Scientist: The target is bacterial muconolactone Delta-isomerase: MEFLVFMELTKTIEGGSKKEVVLREQERLRSRQLSEKGVLLRLWRVPGRRANWGIWNANSCDELHDAIVSLPLFHYMTITVHPLASHPNDPIPLYSGAGK

The starting design is this minibinder: SDEEFIRMLEALIDALERSIKETRETIKILKEEYEENKGTEEGEEIKAAIEKLEERVEEDIRVLREVMELLEEAKREQ

Structure prediction before any mutation:
């Protein structure tokens, strides 16, 4: 199943800029792990905002939730999830590299 | 606490060093496969993968330097 996920960093990270640097690097490495597992398929920067849109792949809402909350920055973000169903007029086969 | 932050920095350094080492090993293997597939579509895909992994190593090294500086600073303030 694919999900369109919006994430925005909306909360202040206490502990100063040094803690933020560490959390951001931990986030980058965790995102890499999720990508290698086929869970995080795509990410786009929203221009001018500390936000992204992503295509996520999980077998259930529970699996998606566990993946999202495993992000080091989870507690500092506002996140919106849009489940996606297959569309009969989709010109690209579903689940085959999702717009690579 | 200062001790917890230092442990976070040390864990991140370990993760970065492992990532760099493993990525360099993968690059070495891919470079050999590239030589066997020169002039083919598969060879071009391998070359693109190598370039992406080299960018990953460069980024991890840059971050590693920054985190090591943060660790030194944190230990001096203990």

How does it sit?

Colleague: Two binder helices lie against a helical stretch of the target. At one end, the binder's F5, M8, L9, L12 and L70 cover a patch around the target's K18 and V22. At the other, the binder's E59 and D60 pair with the target's R28, and D60 also reaches the target's R32. All structures and outcomes here are computed predictions, untested by experiment.

Scientist: The first trial is E73D. The binder's E73 forms a salt bridge with the target's K18. What does shortening it do?

Colleague: Predicted binding is essentially unchanged, so the starting design remains the parent, the best design so far. D73 makes no lasting contact, while the binder's M8 picks up the target's L23. That salt bridge seems dispensable.

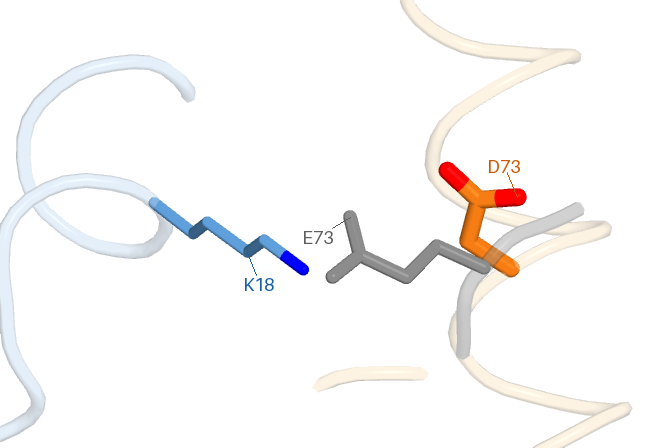
E73D beside the target's K18, with the old side chain gray, the new one orange and target residues blue. Here and below, any dashes link polar atoms that lie close in one sampled model; the discussion ignores those that don't recur across predictions.

Scientist: The binder's V63 rests against the target's E25. What about V63Y?

Colleague: The modelled interaction gets weaker, and the mutation is dropped. The binder has no reliable placement, so its contacts can't be read. Tyrosine may be too bulky here.

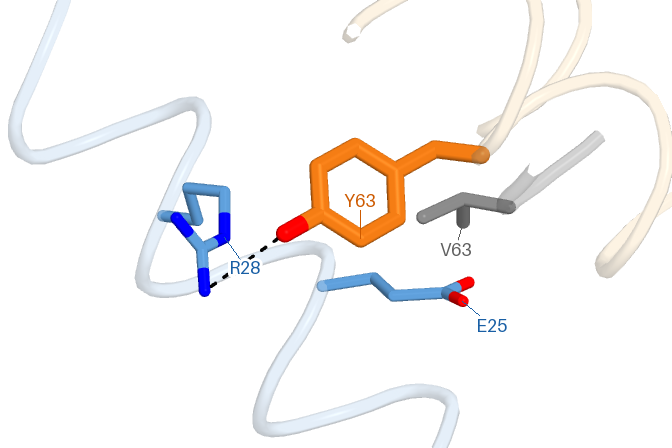
V63Y with the target's E25 and R28.

Scientist: Next come F5H, R56K and L70F together. In the binder, F5 packs against the target's K18 and V22, L70 touches that same lysine, and R56 lies along the target's R32 while pairing with its E36.

Colleague: That is a predicted loss, so the parent stays. The pose is uncertain, and this trial can't apportion blame among the mutations.

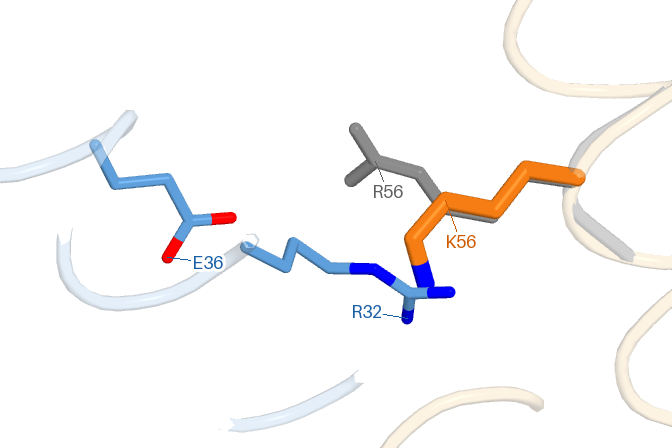
R56K near the target's R32 and E36, with the variant laid onto the parent's pose.

Scientist: Back at the binder's V63, against the target's E25, how does V63A fare?

Colleague: It gives a large predicted gain and becomes the parent. A63 still touches the target's E25. The binder's E66 now meets the target's V21, though it also nears the like-charged E25, and the binder's L9 eases off the target's V22. Given the tyrosine result, I infer that a small side chain lets the helices settle together better.

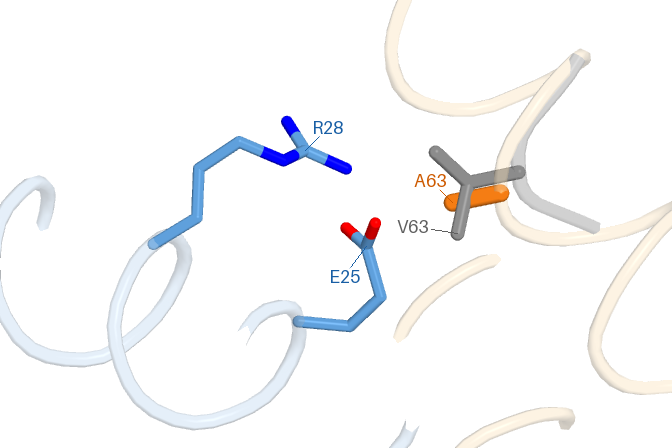
V63A with the target's E25 and R28.

Scientist: What about R56K alone? The binder's arginine bridges to the target's E36, but also lies against the positive R32.

Colleague: The variant is a poorer predicted binder and isn't kept. K56 stays against the target's R32 but loses the bridge to E36. It probably bears the repulsion without the compensating attraction.

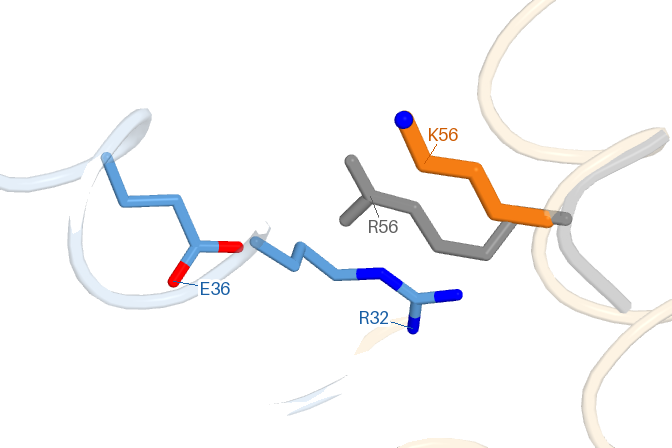
R56K with the target's R32 and E36.

Scientist: The binder's D60 makes salt bridges with the target's R28 and R32. What happens with D60N?

Colleague: The modelled interaction gets much weaker, and D60 stays. Asparagine manages only a hydrogen bond to the target's R28, and the binder's R56 loses its bridge to the target's E36. The two side chains are similar in shape, which suggests that the negative charge is what these arginines need.

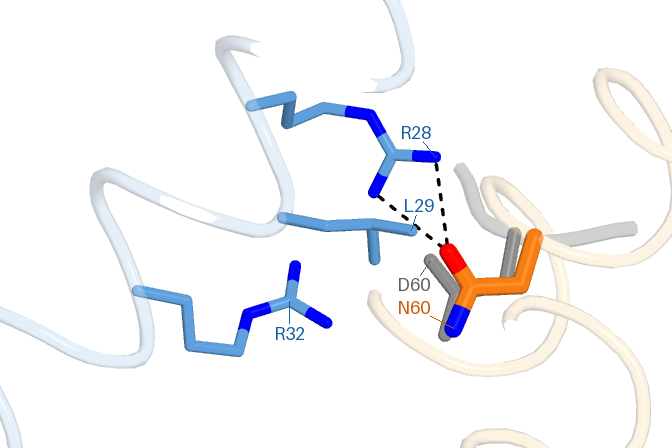
D60N with the target's R28, L29 and R32.

Scientist: In this parent, the binder's L70 packs against the target's K18 and V21. How is L70F by itself?

Colleague: It is a better predicted binder and takes over as the parent. F70 touches the same residues, so the contacts alone don't explain the gain. A broad ring may cover the valine and the lysine's hydrocarbon stem more fully.

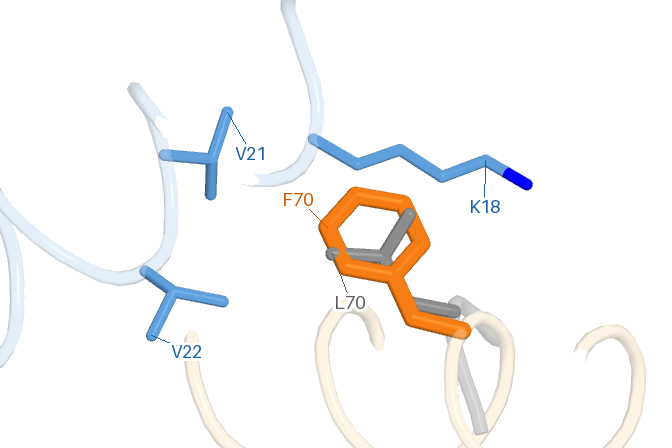
L70F with the target's K18, V21 and V22.

Scientist: And R56N, replacing the binder arginine that lies by the target's R32 and pairs with its E36?

Colleague: Predicted binding holds about level, so the parent is retained. N56 still leans on the target's R32, with neither the salt bridge nor the repulsion. Those losses may cancel, whereas lysine gave up only the favorable one.

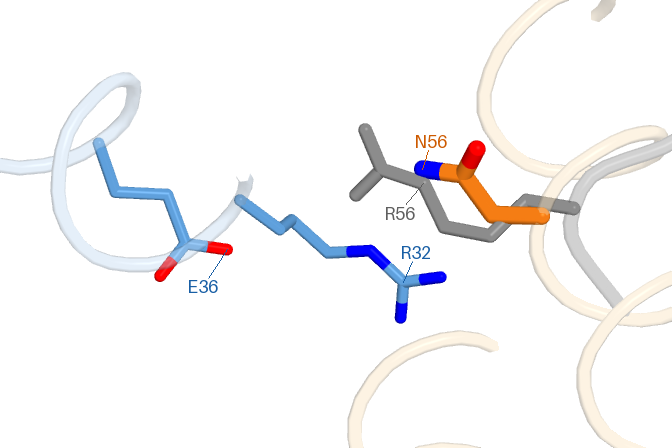
R56N with the target's R32 and E36.

Scientist: D60Y puts a ring where the binder's aspartate pairs with the target's R28 and R32. What follows?

Colleague: A large predicted loss, and it is set aside. Y60 lies against the target's L29 and R32 but forms no salt bridge. The binder also loses the hydrogen bond from S19 to the target's R32 and the bridge from R56 to the target's E36. Added packing apparently can't replace the charge.

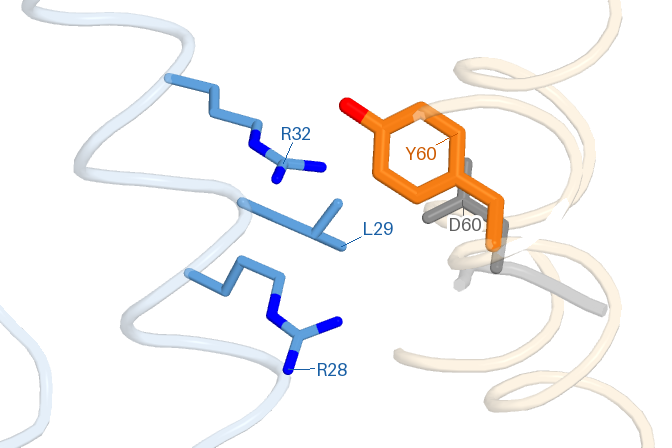
D60Y with the target's R28, L29 and R32.

Scientist: Now take L9F, L16Q and F70E together. The binder's L9 grazes the target's V22, its L16 sits on the target's L29, and its F70 covers the target's K18 and V21.

Colleague: This is a far poorer predicted binder, with no dependable pose, so none of these is kept. Turning two hydrophobic contacts polar is a plausible cause, but no single mutation is isolated.

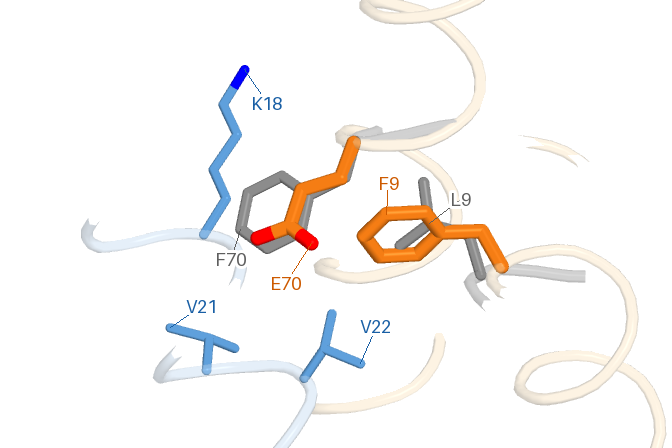
F70E and L9F near the target's K18, V21 and V22, with the variant laid onto the parent's pose.

Scientist: The binder's D14 has no steady contact with the target. Does D14A matter?

Colleague: The modelled interaction is much the same, and the parent stands. Alanine makes no lasting contact either, as fits a position outside the interface.

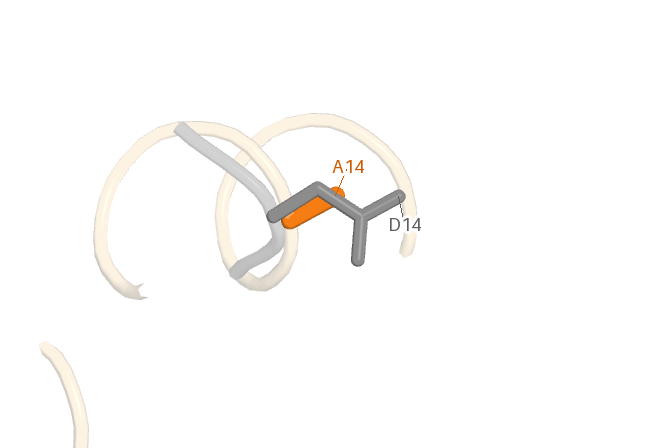
D14A, with no target residue close enough to be drawn.

Scientist: What about F5H alone? Here the binder's F5 packs against the target's K18, K19 and V22.

Colleague: The predicted loss is large, so F5 stays. The variant has no trustworthy placement. Histidine is smaller and more polar, and probably suits the valine and lysine stems less well.

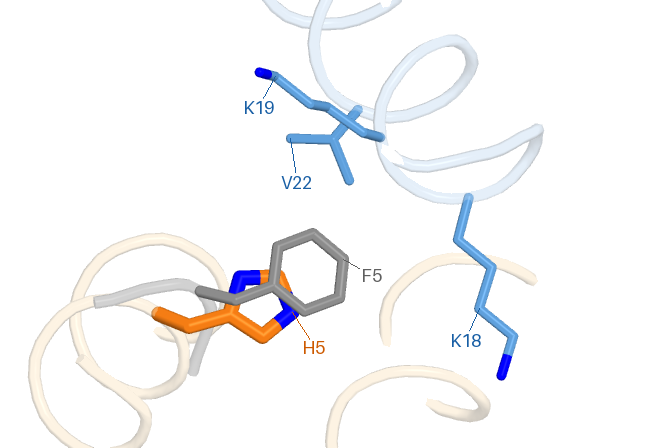
F5H with the target's K18, K19 and V22.

Scientist: The binder's E66 just brushes the target's V21. What does E66Q do?

Colleague: There is no clear predicted change, and it isn't adopted. Q66 brushes the same valine, so the charge seems to matter little here.

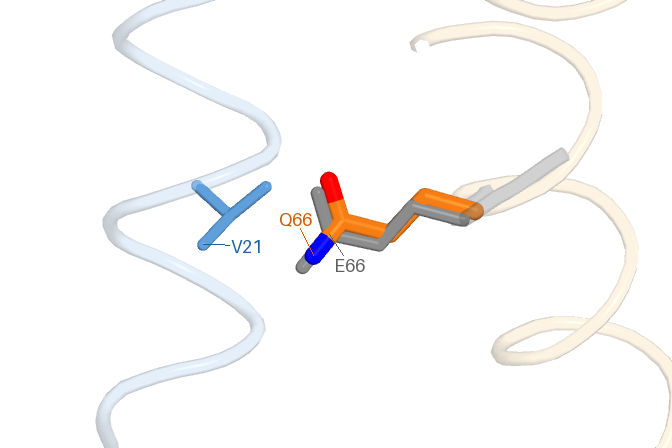
E66Q with the target's V21.

Scientist: E73K reverses the charge of the binder residue paired with the target's K18. How does that go?

Colleague: The modelled interaction gets weaker, leaving the parent in place. K73 puts a positive charge near the target's K18. Since aspartate lost the bridge at no evident cost, repulsion is the likelier cause.

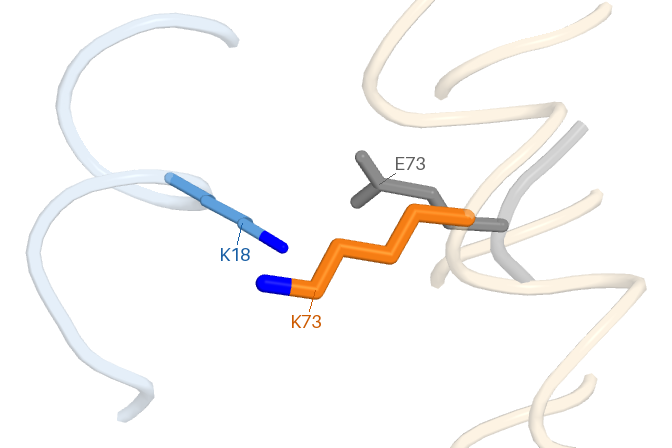
E73K with the target's K18.

Scientist: Consider M8T, R56N and E66Q together. The binder's M8 packs against the target's V22, its R56 contacts the target's R32 and E36, and its E66 skims the target's V21.

Colleague: Together they bring a predicted gain and form the new parent. T8 lightly touches the target's V22 and Q26, N56 rests on its R32, and Q66 packs more firmly against its V21. The binder's E59 also gains packing against the target's R28. R56N and E66Q were each neutral alone, but M8T has no trial of its own, so the gain could come from it or from the combination.

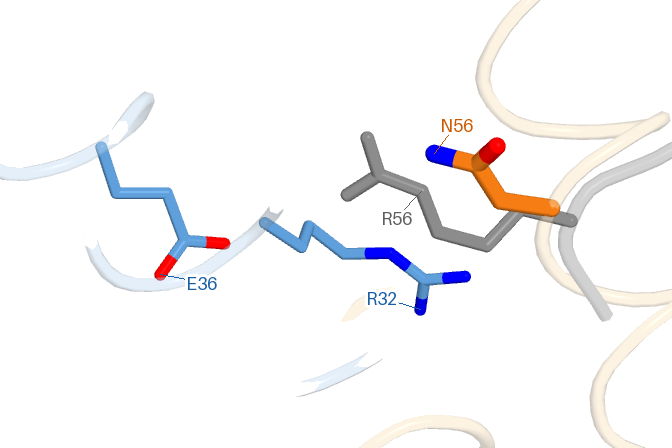
R56N with the target's R32 and E36.

Scientist: The binder's S19 hydrogen-bonds to the target's R32. What about S19A?

Colleague: Predicted binding is about even, and the parent keeps its serine. A19 only grazes the target's L29 and R32, and the binder's E59 stops packing against the target's R28. The hydrogen bond appears to contribute little.

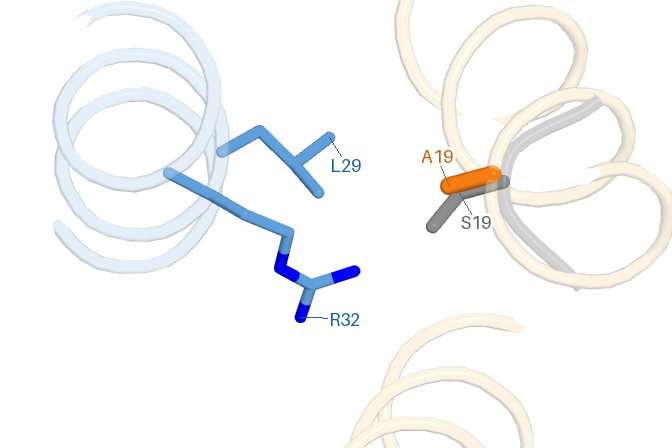
S19A with the target's L29 and R32.

Scientist: Which design comes out best overall?

Colleague: The one carrying M8T, R56N, V63A, E66Q and L70F. It is a far better predicted binder than the start, with a confidently modelled interface. Its sequence is: SDEEFIRTLEALIDALERSIKETRETIKILKEEYEENKGTEEGEEIKAAIEKLEENVEEDIRALRQVMEFLEEAKREQ

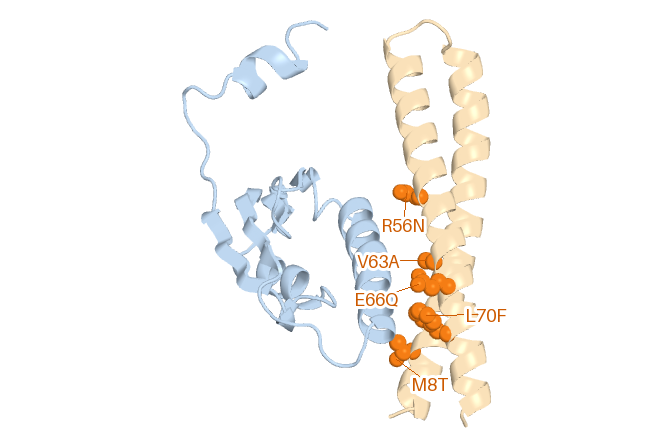
The final complex, with the target pale blue, the binder pale orange and side chains that differ from the start as orange spheres.

Scientist: So what does this target want from a binder?

Colleague: The predictions favor hydrophobic cover at one end of the site and negative charge at the other. Phenylalanines at binder positions 5 and 70 suit the target's K18, V21 and V22. Aspartate at binder position 60 pairs with the target's R28 and R32, with E59 alongside. In between, alanine at binder position 63 fits against the target's E25. The binder's L12 and L16 add packing against the target's V22 and L29 respectively, though neither is tested alone.

Binder position 56 accepts neutral asparagine and position 66 glutamine, while the S19 hydrogen bond and E73 salt bridge look optional. On the binder, the predictions argue against histidine at 5, bulk at 63, losing the charge at 60, and lysine at 56 or 73, where it faces a positive target residue.